User: The target is a NUDIX domain-containing protein: MERGAQTTGDITYCVGNRRFNFRAAALMIHEDRLLVMRDRRNPYCYLPGGRVSFGETAEEALRRELLEEMGLDLKIERLAWVAETFFTDDMSREHFHEIGFYYVVDAADENLLRQGEAFEHIEDNGNQLKFSWIPLDAVPQAYLYPIFIRDCIRDIPEQVEHIVVYE
The starting minibinder is: NEEKEEVVEILDEIYDALLARYALDPNDEESKNKVIWFLQQFIDYLKDDDDYEEVKEDLEEMLERLKQ

Computed backbone of the complex, before any changes:
Amino acid sequence: MERGAQTTGDITYCVGNRRFNFRAAALMIHEDRLLVMRDRRNPYCYLPGGRVSFGETAEEALRRELLEEMGLDLKIERLAWVAETFFTDDMSREHFHEIGFYYVVDAADENLLRQGEAFEHIEDNGNQLKFSWIPLDAVPQAYLYPIFIRDCIRDIPEQVEHIVVYE
Amino acid sequence: NEEKEEVVEILDEIYDALLARYALDPNDEESKNKVIWFLQQFIDYLKDDDDYEEVKEDLEEMLERLKQ
Repeated sequence: MERGAQTTGDITYCVGNRRFNFRAAALMIHEDRLLVMRDRRNPYCYLPGGRVSFGETAEEALRRELLEEMGLDLKIERLAWVAETFFTDDMSREHFHEIGFYYVVDAADENLLRQGEAFEHIEDNGNQLKFSWIPLDAVPQAYLYPIFIRDCIRDIPEQVEHIVVYE
Repeated sequence: NEEKEEVVEILDEIYDALLARYALDPNDEESKNKVIWFLQQFIDYLKDDDDYEEVKEDLEEMLERLKQ
């Protein structure tokens, strides 16, 4: 269980080397900076969030994941993107077909901002997560997943959009 | 309190800062080479100490990923 030892009911499965994955993630922008997360076992950063489990909505999953990852109960403002993302994971070699729900989340929360430009949180399973606010101007060059965020971060839609991404 | 534990904590902080810098621009070869070089130093410092075997394995895995 590599993704933080989550529930056994995660909505993910494989057929041969092809993997379906259902994910919810947070877009948190404050003063022209995006909040990103790193798990030290990986050289890249990514948006806070995680897999959706059976019995919860994607919004409920995101709230649960943010509580687990950051210790905060943050307000989800709206769904911005429903993305179908196709990529090959370098470690597992699995060909992913991922459905991702990308939510705008309240980034002006006092408890979040109090933690400063960079902070960390240790999950119950001992996994250490590192968070930092990166300038939006740095996002296009950053080693950031999903890749489409690098191009689209300044164009977050007001009404939900369905997108298809081949990475 | 062992002096080695204090040194390992410092090395870990430096390593994290180098990784964070690399993640801001993975096409910067100088930044990547610094991470690779520092990983080699950190791994060597840990040697065969059983207390740090898991940490060393994680560092070796990252080093392999970056060299490819």

Expert: All structures and binding outcomes here are computed predictions, not measurements.

User: What does A23I/V55M do in the first trial?

Expert: Binder Ala23 makes a backbone hydrogen bond with target Tyr143, while Val55 has no steady contact. The predicted effect is positive, making this the running best. Ile23 keeps the bond and packs against target Pro43, Tyr44 and Cys45, probably filling space alanine leaves empty. Met55 stays unengaged.

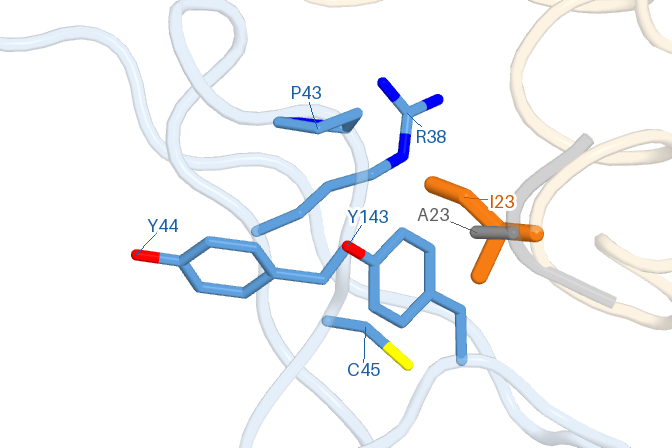
A23I is shown with target Arg38, Pro43, Tyr44, Cys45 and Tyr143, with the old side chain gray, the new orange and the target blue. Only one of the repeated predictions is pictured each time, with dashes for its possible hydrogen bonds; the description keeps to bonds found in a majority of the models.

User: How about A20L/D28S?

Expert: Binder Ala20 grazes target Arg38, and loop residue Asp28 has no regular partner. The calculation favors the pair, and both carry forward. Leu20 adds only a faint touch on target Ser132 and Ser28 adds none, so the contacts hardly explain the gain.

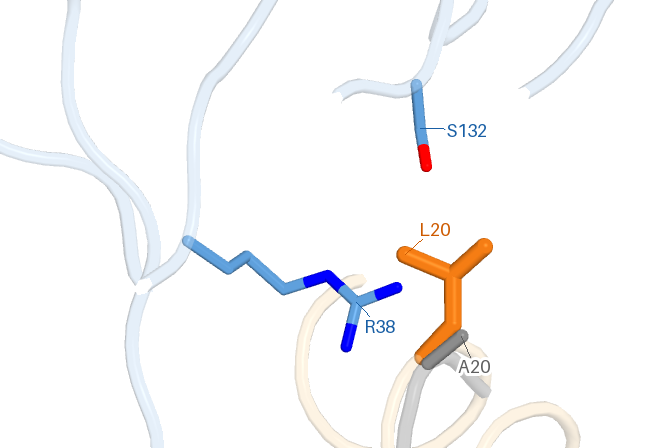
A20L is shown with target Arg38 and Ser132.

User: And I23L/L24E/R65A?

Expert: Binder Ile23 sits against the target's Pro43 loop, Leu24 meets target Ile134, and Arg65 hydrogen-bonds to target Arg41 and Asn42. The predicted effect is strongly negative, so the running best stands. No reliable binding arrangement emerges. Lost hydrogen bonds and a charge beside a nonpolar surface could both contribute.

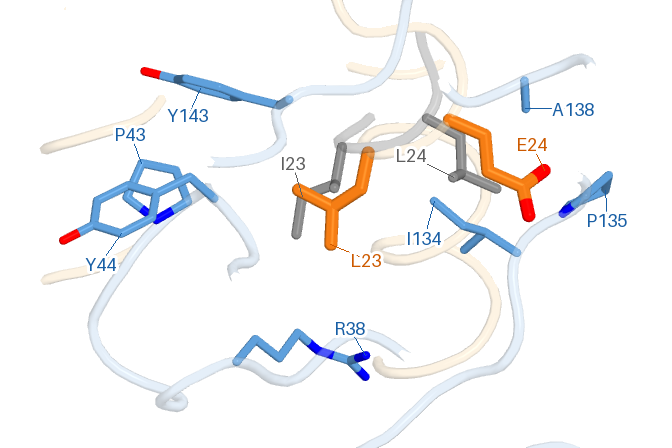
I23L/L24E appears with target residues including Pro43, Tyr44 and Ile134.

User: What happens with D12P/R65F?

Expert: Binder Asp12 forms a salt bridge with target Arg40, and Arg65 bonds to the same loop. This trial is disfavored by the calculation and dropped. Pro12 only brushes Arg40, while Phe65 trades hydrogen bonds for packing on target Pro43, Asp90 and Met91. Proline may also strain the first helix.

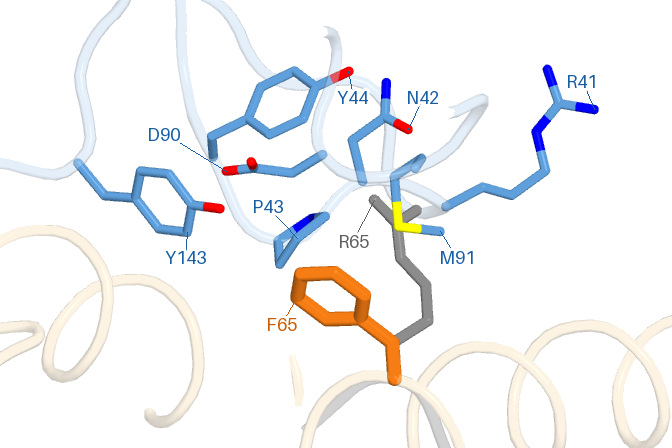
R65F appears with target residues including Pro43, Asp90 and Met91.

User: What about I23N/R65K?

Expert: Binder Ile23 covers the target patch around Tyr44, and Arg65 bonds to target Arg41 and Asn42. The calculation strongly disfavors the pair. Lys65 preserves both bonds, while Asn23 bonds to target Pro43's backbone but loses packing on Arg38, Pro43 and Tyr44. That lost nonpolar contact seems the likelier cause.

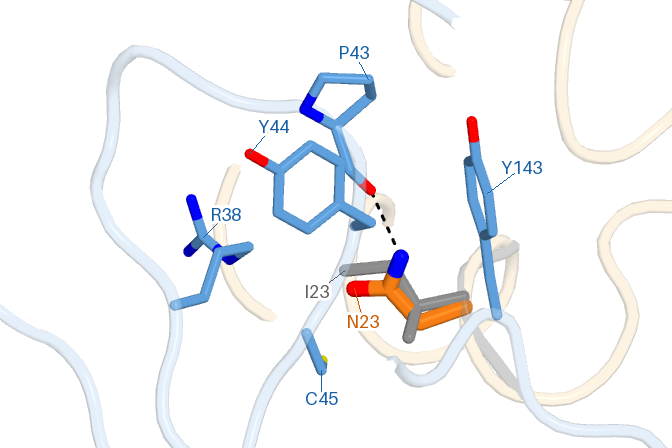
I23N is shown with target Arg38, Pro43, Tyr44, Cys45 and Tyr143.

User: How does L24H/M62Y/R65M fare?

Expert: Binder Leu24 touches target Ile134, while Met62 and Arg65 hold the target loop from Arg41 to Pro43. The predicted effect is negative. The binder shifts: His24 bonds to target Ser132, Tyr62 bonds to target Asn42, and Met65 meets target Tyr44 and Tyr143. Binder Ile23 loses some packing, which may outweigh these additions.

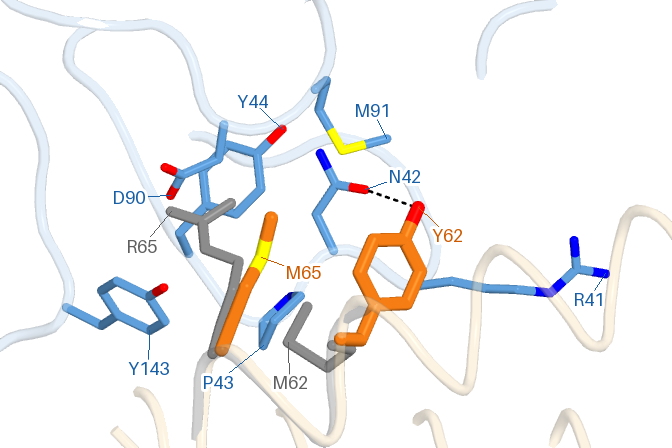
M62Y/R65M appears near target Asn42, Tyr44 and Tyr143, with the old binder overlaid on the new pose.

User: And D12E/Y22R/L24V?

Expert: Binder Asp12, Tyr22 and Leu24 contact target Arg40, Tyr143 and Ile134, respectively. This set is strongly disfavored by the calculation. Val24 keeps its partner and adds target Ala138, but Glu12 and Arg22 make no steady contact. Losing both a salt bridge and ring packing probably accounts for it.

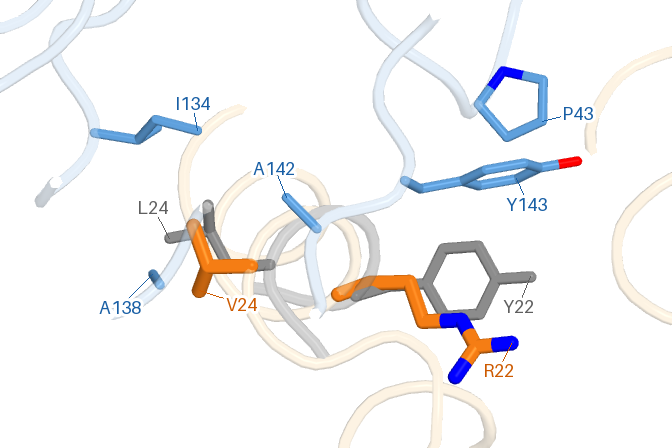
Y22R/L24V appears with target residues including Ile134, Ala138 and Tyr143.

User: What does Y15W/D16F do?

Expert: Binder Tyr15 skims target Arg40, and Asp16 forms salt bridges with target Arg38 and Arg40. The predicted effect is strongly negative, with no dependable placement of the binder. Bulky rings presumably cannot substitute for an acid facing this positive surface.

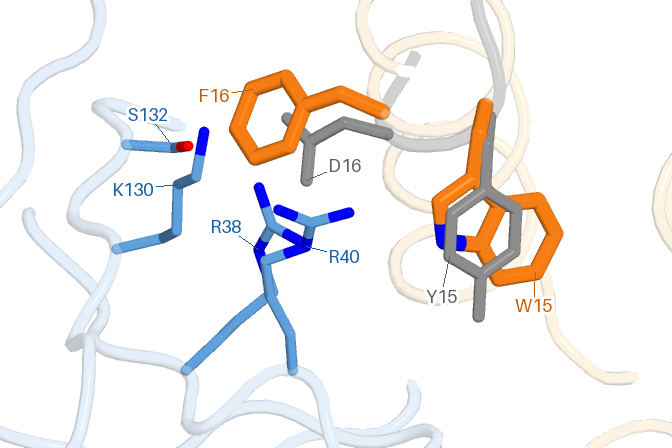
Y15W/D16F is overlaid on the earlier design's pose, beside target Arg38, Arg40, Lys130 and Ser132.

User: How about L19I/I23E?

Expert: Binder Leu19 lightly touches target Arg38 and Arg40, while Ile23 nestles against target Pro43, Tyr44 and Cys45. The calculation strongly disfavors these mutations and finds no convincing complex. Burying glutamate's charge in that patch is a plausible cost.

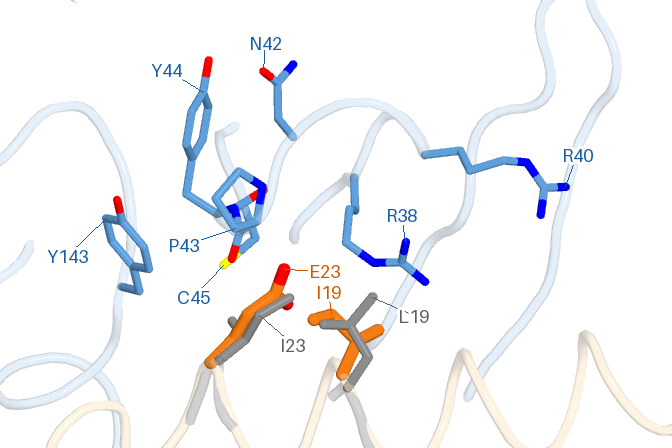
L19I/I23E appears with target residues including Arg38, Pro43 and Tyr44.

User: And L20Y/Y22D?

Expert: Binder Leu20 brushes target Arg38 and Ser132, and Tyr22 rests on target Tyr143. The predicted effect is strongly negative, and the binder's position becomes uncertain. Aspartate probably cannot replace the ring's packing, and Tyr20 may crowd its surroundings.

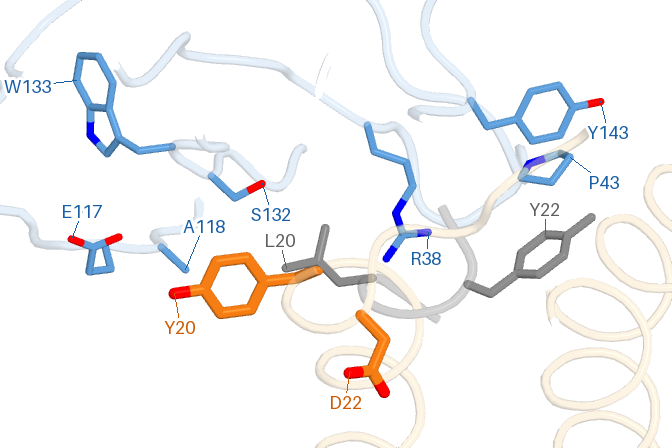
L20Y/Y22D appears with target residues including Arg38, Ser132 and Tyr143.

User: What comes of Y15F/Y22R?

Expert: Binder Tyr15 grazes target Arg40, and Tyr22 lies against target Tyr143. The pair is disfavored by the calculation. Phe15 has no steady contact. Arg22 still meets Tyr143 and bonds to the backbone of target Gln141 and Ala142, but nearby target Arg150 may repel it.

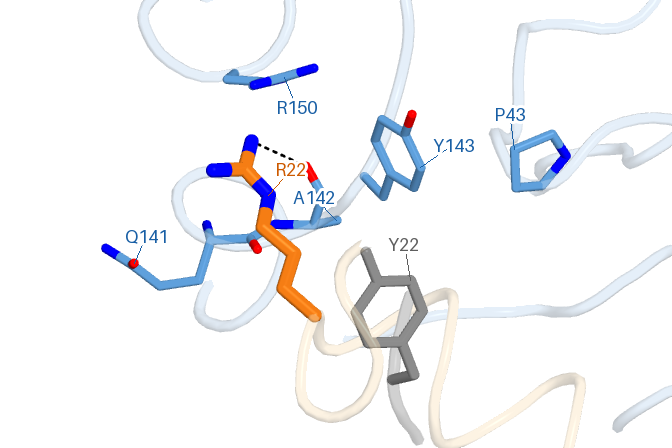
Y22R is shown with target Pro43, Gln141, Ala142, Tyr143 and Arg150.

User: What about L20A/I23V?

Expert: Binder Leu20 makes only glancing contacts, whereas Ile23 packs broadly around target Tyr44. The predicted effect is negative. Ala20 no longer reaches target Ser132, and Val23 keeps its backbone bond but packs only on target Tyr44 and Cys45. The smaller side chains seem to underfill the site.

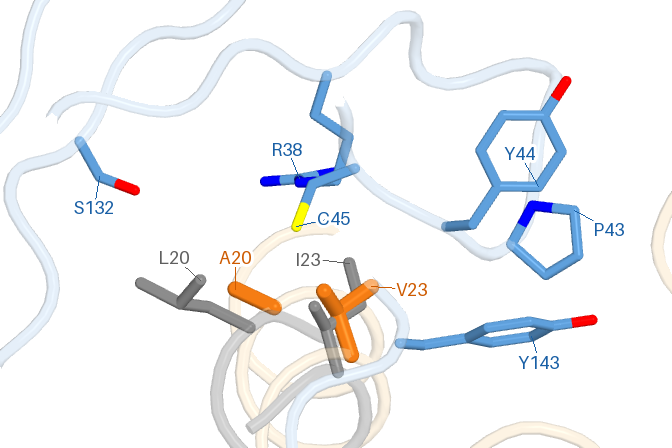
L20A/I23V appears with target residues including Tyr44, Cys45 and Ser132.

User: How does D16Q/P26I fare?

Expert: Binder Asp16 pairs with target Arg38 and Arg40, and loop residue Pro26 touches target Ala142 and Tyr143. The calculation disfavors this trial. Gln16 hydrogen-bonds to Arg38 and meets target Lys130, while Ile26 gains a backbone bond with target Gln141. These probably fail to repay the lost salt bridges.

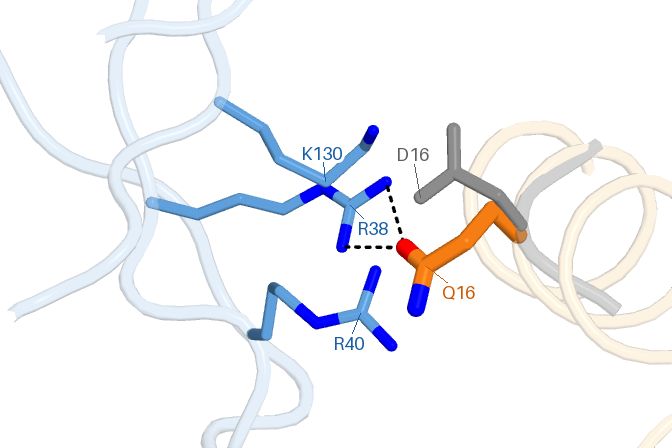
D16Q is shown with target Arg38, Arg40 and Lys130.

User: And L19F/Y22D/N27H?

Expert: Binder Leu19 skims target Arg38 and Arg40, Tyr22 contacts target Tyr143, and Asn27 has no regular partner. The predicted effect is strongly negative, leaving no trustworthy arrangement. The earlier Y22D trial ends likewise, which casts suspicion on aspartate without isolating it.

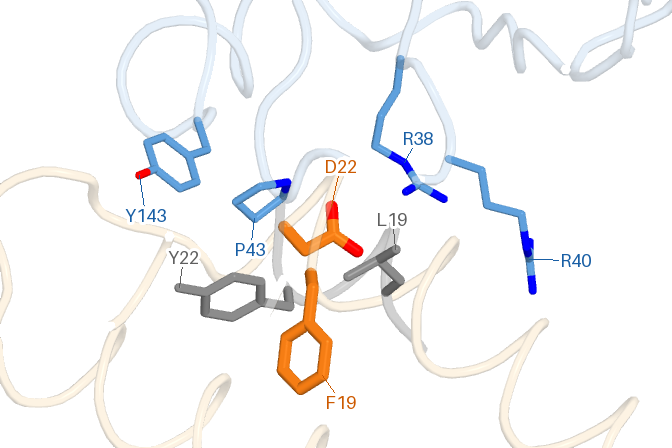
L19F/Y22D is shown with target Arg38, Arg40, Pro43 and Tyr143.

User: What happens with V7I/Y15F/L19V?

Expert: Binder Val7 has no steady contact, while Tyr15 grazes target Arg40 and Leu19 grazes target Arg38 and Arg40. Favored by the calculation, this becomes the running best. Ile7 stays unengaged, but Val19 settles against Arg38, and binder Phe15 and Met55 against Arg40. Closer packing around the arginines may explain the gain, even though binder Asp16 loses its bridge to Arg40.

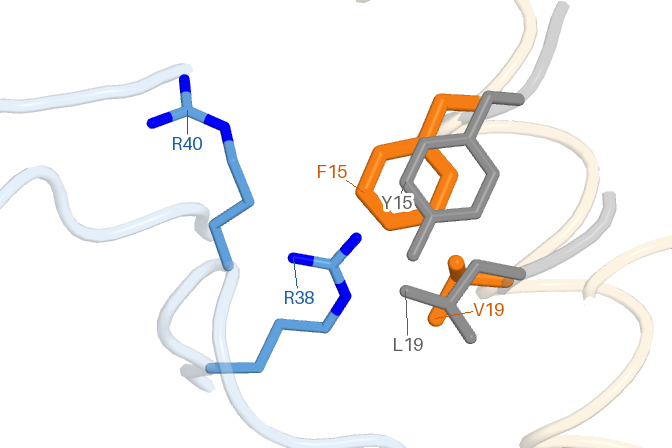
Y15F/L19V is shown with target Arg38 and Arg40.

User: How about V19L/Y22H?

Expert: Binder Val19 leans on target Arg38, and Tyr22 on target Tyr143. The predicted effect is strongly negative. Both contacts disappear, leaving each new residue just brushing the target's Pro43 loop. Since earlier running bests tolerate Leu19, the smaller, more polar histidine may be the greater problem.

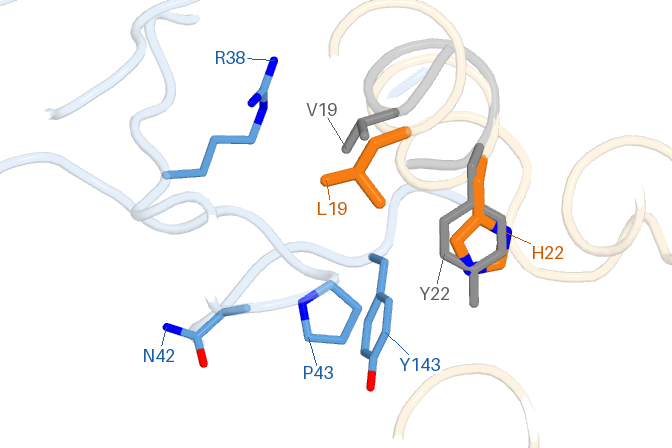
V19L/Y22H is shown with target Arg38, Asn42, Pro43 and Tyr143.

User: And Y22F/M62N/R65H?

Expert: Binder Tyr22 touches target Tyr143, Met62 lies along target Arg41 to Pro43, and Arg65 bonds to target Asn42. The calculation favors this set, giving a new running best. Phe22 adds packing on target Pro43, and His65 retains the Asn42 bond. Asn62 hydrogen-bonds with the backbone of target Arg40, Arg41 and Asn42, suggesting that a short amide suits this loop, though the credit cannot be divided.

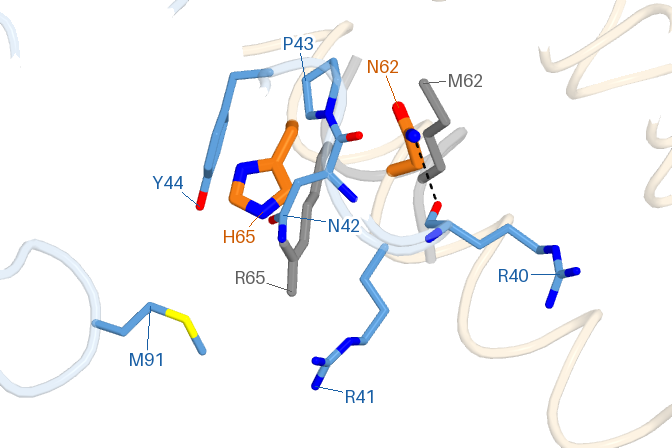
M62N/R65H appears with target residues including Arg40, Arg41, Asn42 and Pro43.

User: What does I23S/D58E/N62M do?

Expert: Binder Ile23 covers target Pro43 to Cys45, Asp58 touches target Arg40 and Arg41, and Asn62 bonds to that loop's backbone. The predicted effect is strongly negative. Glu58 gains a salt bridge with Arg40, but Ser23 keeps only its backbone bond and Met62 only its packing. Those losses likely dominate.

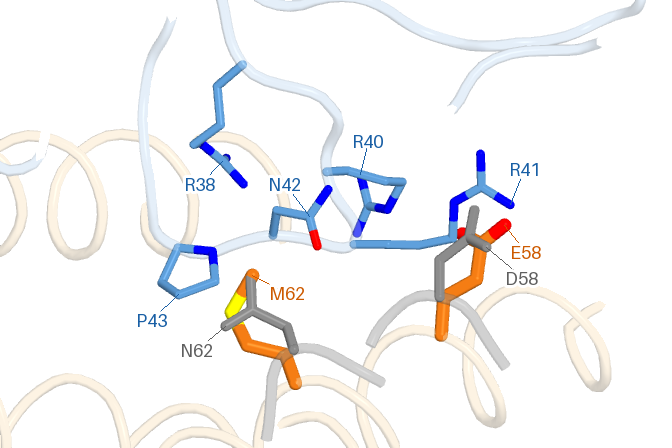
D58E/N62M appears with target residues including Arg40, Arg41 and Asn42.

User: What about P26T/N27F/L66Y?

Expert: Binder Pro26 rests on target Gln141 to Tyr143, Asn27 grazes target Gln141, and Leu66 meets target Pro43. The trial is strongly disfavored by the calculation. Thr26 bonds to Gln141, Phe27 packs against it, and Tyr66 still meets Pro43. The local contacts do not explain the drop, though losses at binder Asp12, Leu20 and Met55 suggest a poorer fit elsewhere.

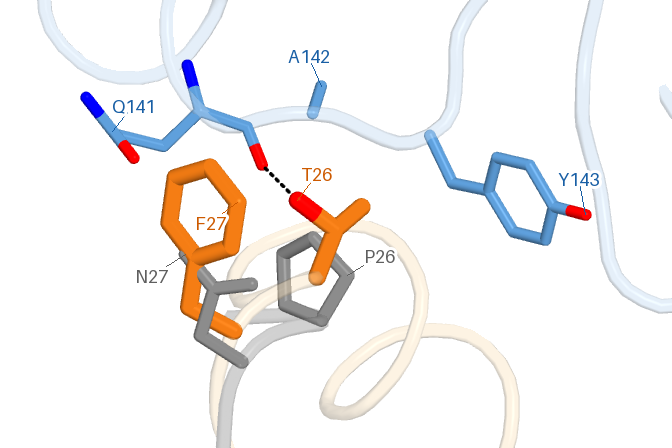
P26T/N27F is shown with target Gln141, Ala142 and Tyr143.

User: Which design is best overall, and what does this target want?

Expert: The best carries V7I/Y15F/L19V/A20L/Y22F/A23I/D28S/V55M/M62N/R65H. It has a confidently predicted interface, and the calculation strongly favors it over the start: NEEKEEIVEILDEIFDALVLRFILDPNSEESKNKVIWFLQQFIDYLKDDDDYEEMKEDLEENLEHLKQ

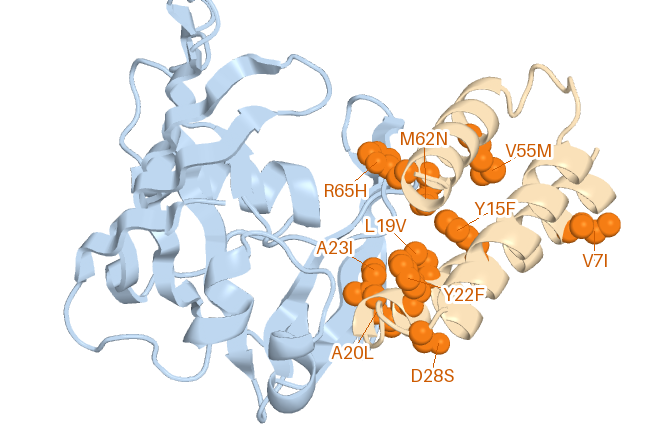
The whole complex shows the target in pale blue and the binder in pale orange, with side chains that differ from the start as orange spheres.

Every trial combines mutations, so preferences at single positions are inferences. On the binder's first helix, the predictions favor isoleucine at 23, packed against target Pro43, Tyr44 and Cys45, with its backbone bonded to target Tyr143. Beside it they favor phenylalanine or tyrosine at 22, also facing Tyr143. Binder Asp12 and Asp16 supply negative charge for target Arg38, Arg40 and Lys130, while Val19, Leu20, Leu24 and the loop's Pro26 extend the binder's nonpolar surface.

On the third helix, they favor hydrogen bonds to the target loop around Asn42, from asparagine at 62 and histidine or arginine at 65. Binder Met55, Asp58, Leu59, Glu61 and Leu66 pack along the same loop.

The predictions disfavor designs with small or polar side chains at binder position 23, charged residues or histidine at 22, or replacements for the aspartates at 12 and 16. New contacts gained at the expense of these central ones are not expected to improve binding.